Variants of a minibinder against the putative HNH nuclease YajD

The target was the putative HNH nuclease YajD from Staphylococcaceae.

Target sequence: MIAIPVRKCSKVNCNKLIPFTETYCDDHKELTKQSNKDYETFRYERDKQFIKEYNKKIWKDTRKSIMLRDDGLCQYCLAEGIIQRAEVVDHFIPMRDAFEKRFDADNLVASCIRHNTLKEQDERRLRNNEITIEEFKLRWRFGNESL

Starting minibinder sequence: MDKEKIDKLIEEMRELLEEKYSDKENLLEIADEFLDKLQESLANGELNEDIIYSLGNRLIQPIQLDQDDDEEDEVINKVIDKFMEIIDEYEAQ

Here is the predicted structure of the unmutated complex.
């Protein structure tokens, strides 16, 4: 399954789809304020674990597998018709937003540093409501036209 | 935040990387660029979540691409530990 940059609202029994950078939909956004203090503490320990994932053997093996799959080429450049060497394996949905997808091949994309950096900037813009999820989807795709 | 402690931790990260990769000029340039930007961001009080999450993509993965090995890199583990200590110091109260 190809990764899609949305997630379900975290309110129990809410099925509204929202950008992956958010936790609650507009109808439940007040829950964001109540959870921030607890989330900040838990998030720090999670972030430390996320960084350490990069040095684990399973990640190194996964990274090599994705580089072979993608012929060592930046897939975002390929979508623009440009041949450029990949320098990283990008988590299409970042680990901070979907830790369980960190080894999913459908969520991993060989990328050059330039596109990786631009994507991180757009993720921040999406988080800050400076662009819409529709604009993000139009800018960022990999592998095919399923987005 | 203790700026002197943070600067010392950054220098320790740099020394670890320079000792391990002393004959790989491109990796040292990548490391210096990342560490210089980190130091600048911390001095300006501008540490954001993106730099915390970018250690993997901006420092660790480029080094691993050049190495192409299966071995756990204990130097990288030490660098990660020091980075997290810097973040603890910056974010603590």

Nothing was tested in an assay; all structures and effects on binding were predicted by a model.

1. With histidine in place of Asn57, in helix 3 of the binder, the candidate scored about level with the starting design, which was retained. The asparagine had rested against target Asn116 and hydrogen-bonded to Glu120. Histidine hydrogen-bonded to both and also to target Tyr54, but binder Tyr53 lost its contacts with target Asp47 and Arg96. Gains around the new ring may have been offset by these losses.

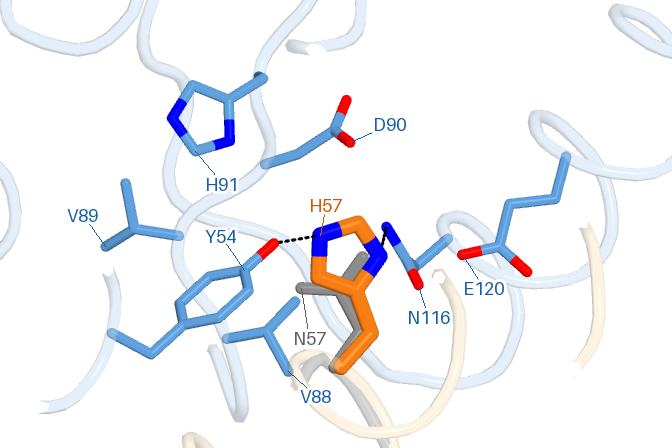
Histidine (orange) in place of binder Asn57 (gray), with target residues including Tyr54, Asn116 and Glu120 in blue. The close-ups each come from a single predicted structure, whose polar contacts are dashed; the text counts only contacts that most of the models share.

2. Aspartate in place of Glu49, also in helix 3, left predicted binding essentially unchanged and was not kept. Both side chains formed salt bridges with target Arg43 and Arg96, although the packing moved from the former arginine to the latter. This basic patch appeared to accept a carboxylate of either length.

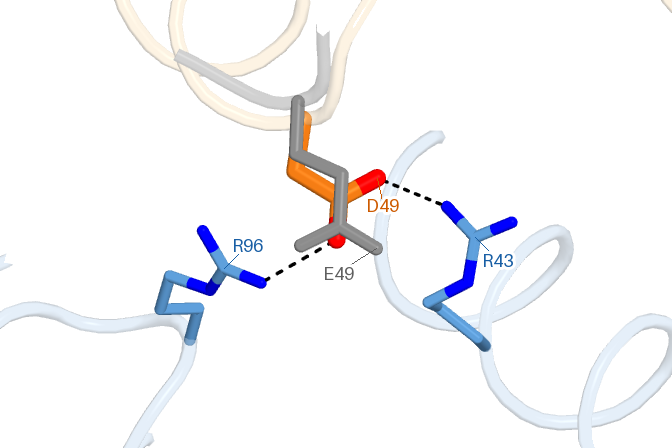
Aspartate in place of binder Glu49, beside target Arg43 and Arg96.

3. Arginine in place of Asn26, in helix 2, was predicted to strengthen binding greatly, and this candidate became the best design so far. The asparagine had made no consistent contact with the target, whereas the longer, positively charged arginine formed a salt bridge with Glu87 on a target strand. Binder Ile30 also came to lie against target Ile113, and binder Tyr53 exchanged target Asp47 for Pro94. The new charge pair probably helped to anchor helix 2 at the interface.

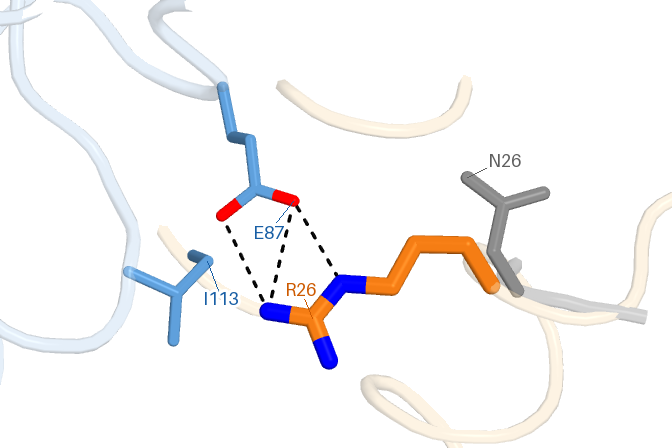
Arginine in place of binder Asn26, with target Glu87 and Ile113 and the earlier binder superimposed on the new pose.

4. The candidate with glutamate in place of Leu65, in helix 3, scored much like the best design so far and was set aside. Leucine had leaned on target Glu87, while glutamate formed salt bridges with target Arg63 and Arg85. Charged groups must shed some water to pair, and that cost may have absorbed the benefit here.

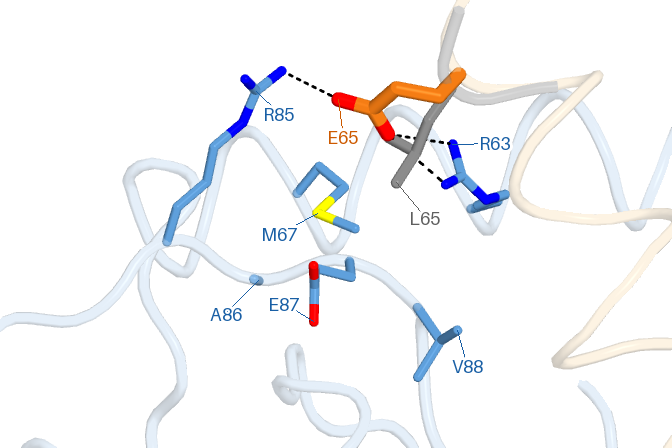
Glutamate in place of binder Leu65, among target residues including Arg63, Arg85 and Glu87.

5. Asparagine in place of Arg58, in helix 3, made no appreciable difference to predicted binding, so arginine stayed. Arginine had touched target Ile113, hydrogen-bonded to Asn116 and Thr117, and formed a salt bridge with Glu120. The smaller, neutral amide hydrogen-bonded to Asn116 and Glu120, and contacts elsewhere were both gained and lost. A positive charge therefore seemed dispensable at this position.

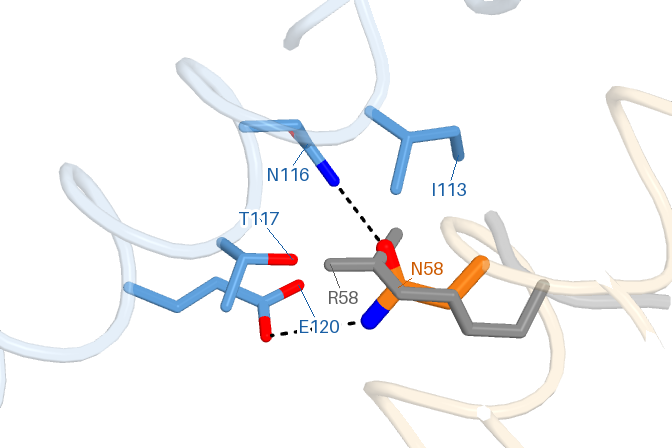
Asparagine in place of binder Arg58, with target Ile113, Asn116, Thr117 and Glu120.

6. With glutamate in place of Tyr90, in helix 4, the candidate was predicted to bind about as tightly as the best design so far and was not adopted. Each side chain only grazed target Tyr44. Such marginal contact probably explained why an aromatic ring and an acid were interchangeable.

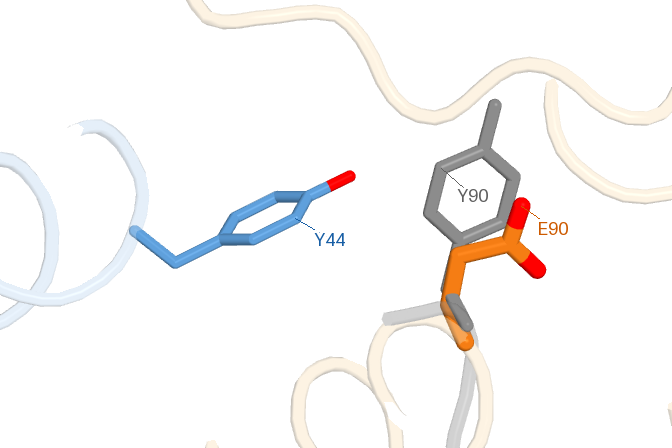
Glutamate in place of binder Tyr90, shown with target Tyr44.

7. Tryptophan in place of Ile52, in helix 3, scored on a par with the best design so far, which kept its isoleucine. That residue had packed against target Tyr44 and Asp47, and the larger indole extended the contact to Lys48 and Ile51. However, binder Phe83 lost touch with target Ile51, and binder Tyr53 lost a hydrogen bond to the backbone of target Met95. The extra bulk appeared to redistribute the packing without improving it.

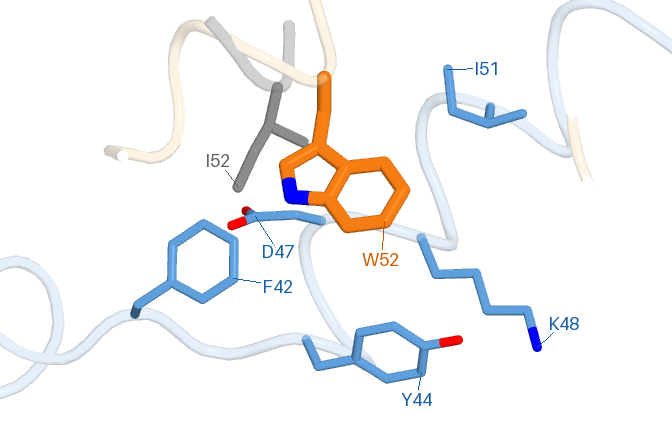
Tryptophan in place of binder Ile52, with target residues including Tyr44, Asp47, Lys48 and Ile51.

8. Tryptophan in place of Glu91, in helix 4, was predicted to be neutral for binding and was not carried forward. The glutamate had lain against target Tyr44, close to the like charge of target Glu45. Tryptophan preserved the tyrosine contact and removed the charge, which suggested that any repulsion there had been minor.

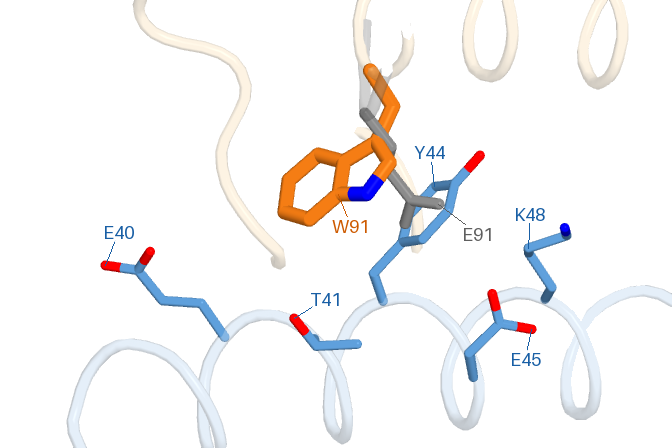
Tryptophan in place of binder Glu91, near target residues including Tyr44 and Glu45.

9. The candidate with alanine in place of Asp66, in helix 3, scored above the best design so far, and Ala66 was carried forward with Arg26. Neither residue at position 66 made lasting contact with the target. Elsewhere, binder Ile80 and Met84 gained packing against target Asn55 and Lys52, respectively, while binder Asp68 lost a salt bridge with target Lys64. Alanine suits a helix better than aspartate does, so the benefit may have come through the binder's own conformation; the contacts alone did not establish a cause.

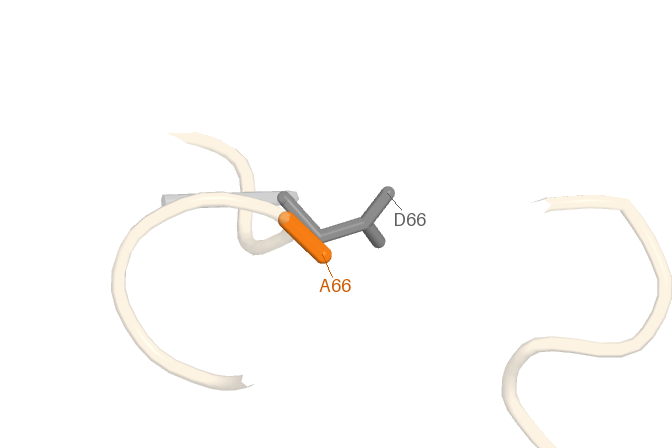
Alanine in place of binder Asp66, with no target residue near enough to be drawn.

10. Lysine in place of Asn57, in helix 3, was predicted to weaken binding sharply, and the edit was discarded. The asparagine's hydrogen bonds to target Asn116 and Glu120 gave way to salt bridges with Asp90 and Glu120. Packing was also lost between binder Gln64 and target Arg63, and between binder Met84 and target Lys52. Histidine, tolerated here in the starting design, had kept contact with Asn116 as lysine did not. The site may thus have preferred a compact, largely neutral polar group, with salt bridges failing to repay the cost of confining a flexible, charged chain.

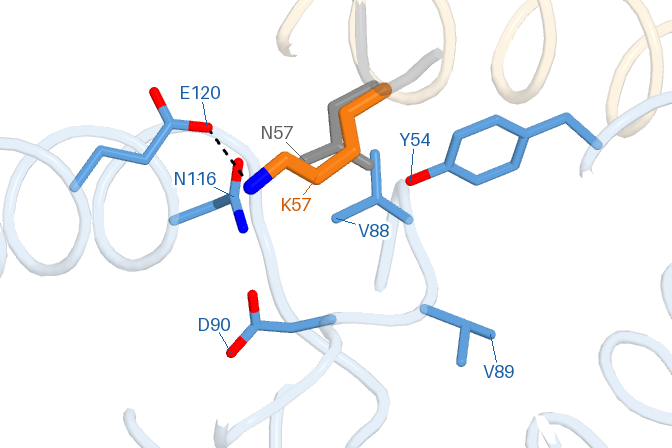
Lysine in place of binder Asn57, among target residues including Asp90, Asn116 and Glu120.

11. With valine in place of Pro62, in helix 3, the candidate was predicted to bind more tightly, and Val62 joined Arg26 and Ala66 in the best design so far. Neither proline nor valine engaged the target consistently, but the binder shifted its position. Binder Leu59 and Asp50 gained packing against target Ile51 and Arg124, respectively, while Asp50 lost a salt bridge with target Arg96 and binder Ile52 left target Asp47. Proline lacks the amide hydrogen needed for helical hydrogen bonding, so its removal plausibly let helix 3 sit more favorably on the target.

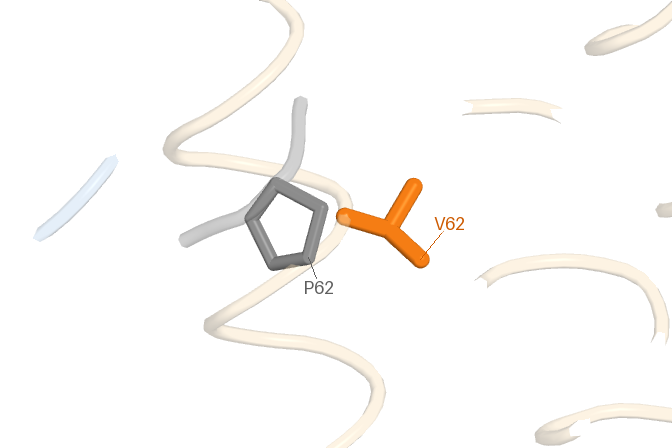
Valine in place of binder Pro62, with the earlier binder superimposed on the new pose and no target residue close enough to show.

12. The candidate with threonine in place of Gln61, in helix 3, scored far below the best design so far and was dropped. By this stage the glutamine lay against target Ile113 and hydrogen-bonded to Asn116 and Thr117. The threonine variant could not be placed reliably on the target, so its contacts were unknown. A short, branched side chain probably could not reach the same partners, and it may also have suited the helix less well.

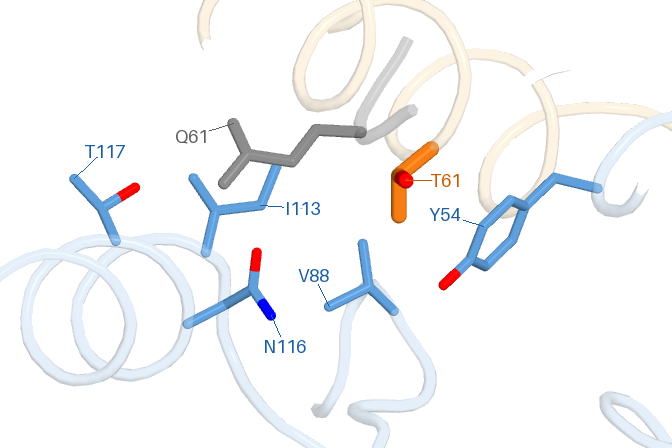
Threonine in place of binder Gln61, overlaid on the earlier design's pose, with target residues including Ile113, Asn116 and Thr117.

13. Leucine in place of Asp70, in the loop between helices 3 and 4, had little effect on predicted binding and was not kept. Both residues hydrogen-bonded to target Lys60 through their backbone, which likely made the side chain unimportant. Nearby, binder Glu72 gained contact with target Asn55, while binder Gln67 lost its hydrogen bond to the backbone of target Tyr54.

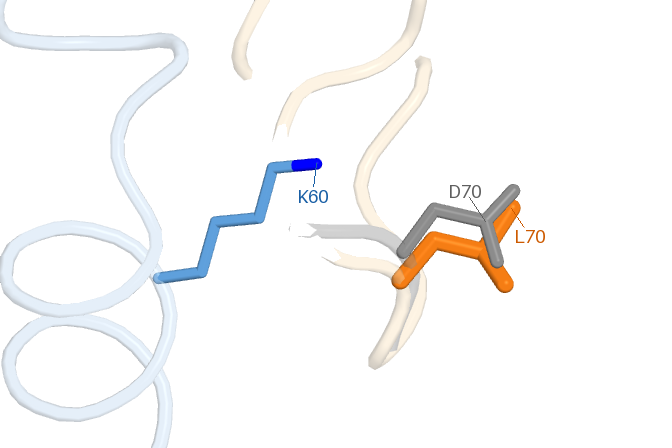
Leucine in place of binder Asp70, next to target Lys60.

14. With glutamate in place of Asp50, in helix 3, the candidate scored about the same as the best design so far, and aspartate remained. Either acid rested against target Arg124. Lengthening the side chain preserved its charge and brought no new partner, consistent with the unchanged prediction.

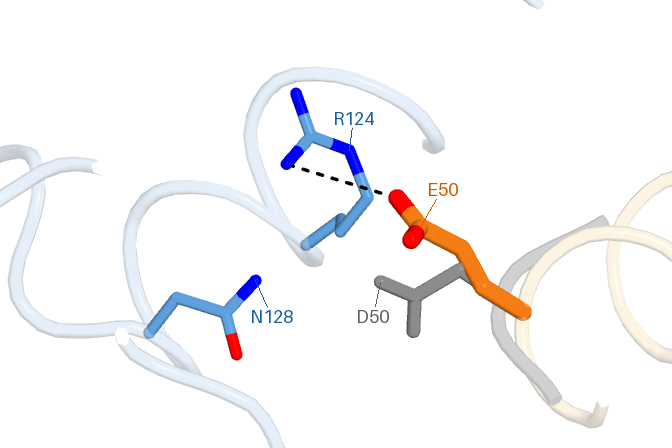
Glutamate in place of binder Asp50, with target Arg124 and Asn128.

15. Aspartate in place of Met84, in helix 4, was predicted neither to strengthen nor to weaken binding noticeably, and methionine was retained. Aspartate kept the methionine's contact with target Lys48 and added a hydrogen bond to target Tyr44. Binder Asp88, however, now sat near the like charge of target Glu45, and these changes may have cancelled.

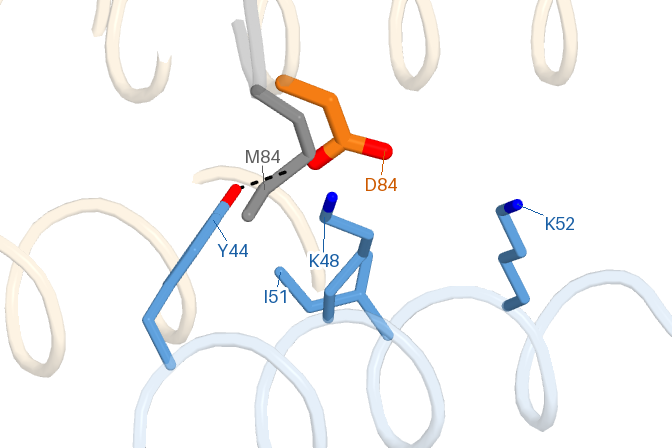
Aspartate in place of binder Met84, with target Tyr44, Lys48, Ile51 and Lys52.

16. The candidate with arginine in place of Gln67, in the loop after helix 3, scored level with the best design so far and did not replace it. Glutamine had hydrogen-bonded to the backbone of target Tyr54 and packed against Lys60 and Arg63, whereas arginine merely brushed Lys60. A salt bridge gained between binder Arg58 and target Glu120 may have compensated, or the glutamine's contacts may have contributed little.

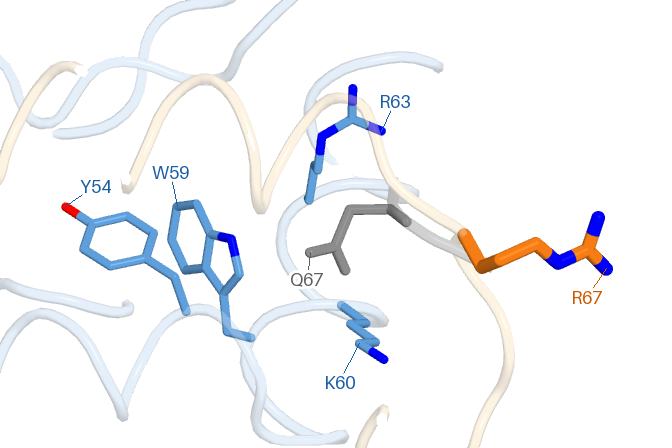
Arginine in place of binder Gln67, with target Tyr54, Trp59, Lys60 and Arg63.

17. Glutamate in place of Asp69, in the same loop, left predicted binding much as it was and was set aside. The aspartate had no persistent partner, and the longer glutamate only just reached target Lys60. Despite the lysines on this part of the target, no salt bridge formed, so the added reach apparently brought little.

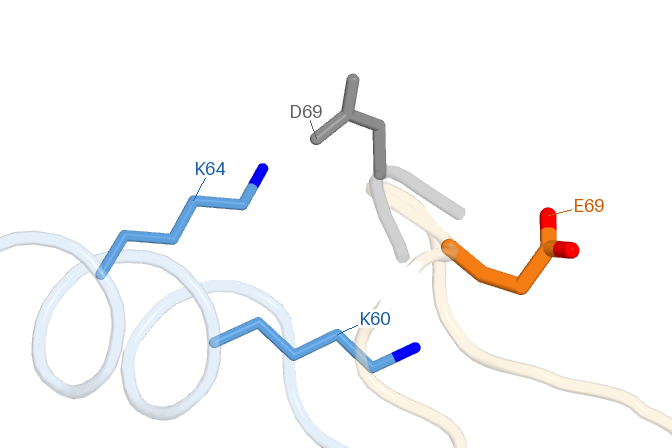
Glutamate in place of binder Asp69, shown with target Lys60 and Lys64.

18. With serine in place of Asn77, in helix 4, the candidate was predicted to bind about as well as the best design so far, which again stood. The serine hydroxyl took over the amide's hydrogen bond to target Asn55, and binder Glu72 gained contact with target Lys56. Either small polar side chain seemed adequate for this role.

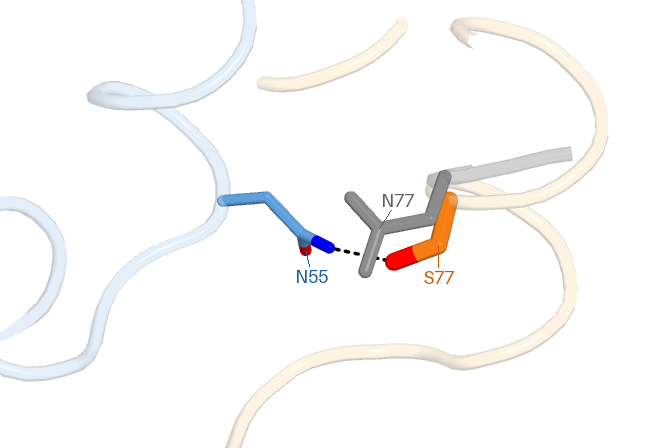
Serine in place of binder Asn77, beside target Asn55.

The best design overall was candidate 11, which carried arginine in place of Asn26, valine in place of Pro62 and alanine in place of Asp66. It was predicted to bind far more tightly than the starting design, and its interface was modelled with confidence.

Final minibinder sequence: MDKEKIDKLIEEMRELLEEKYSDKERLLEIADEFLDKLQESLANGELNEDIIYSLGNRLIQVIQLAQDDDEEDEVINKVIDKFMEIIDEYEAQ

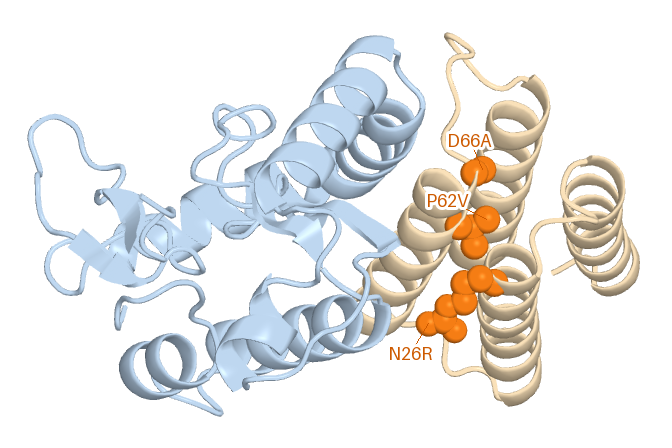
The whole final complex, with the target in pale blue, the binder in pale orange and the side chains that differ from the start as orange spheres.

Taken together, the predictions favored a binder that combined hydrophobic packing with well-placed polar groups. In the final model, binder Leu59, Ile60, Ile63, Ile80 and Phe83 covered the patch formed by target Ile51 and Tyr54. Binder Gln64 packed against target Tyr54, Trp59 and Val88 and hydrogen-bonded to Arg63 and the Val89 backbone. None of these binder positions was edited, so their importance was inferred from structure alone.

Among the edited positions, the predictions favored a long, positive side chain at 26, opposite target Glu87; glutamine at 61, reaching target Asn116 and Thr117; and asparagine or histidine at 57, near target Asn116 and Glu120. They also preferred valine to proline at 62 and alanine to aspartate at 66, probably for the shape of helix 3, since neither position held a steady target contact in the final design. Lysine at 57 and threonine at 61 were the edits to avoid. The tested positions in the loop and helix 4 tolerated change without benefit, and an added salt bridge or a larger side chain was not by itself enough to strengthen predicted binding.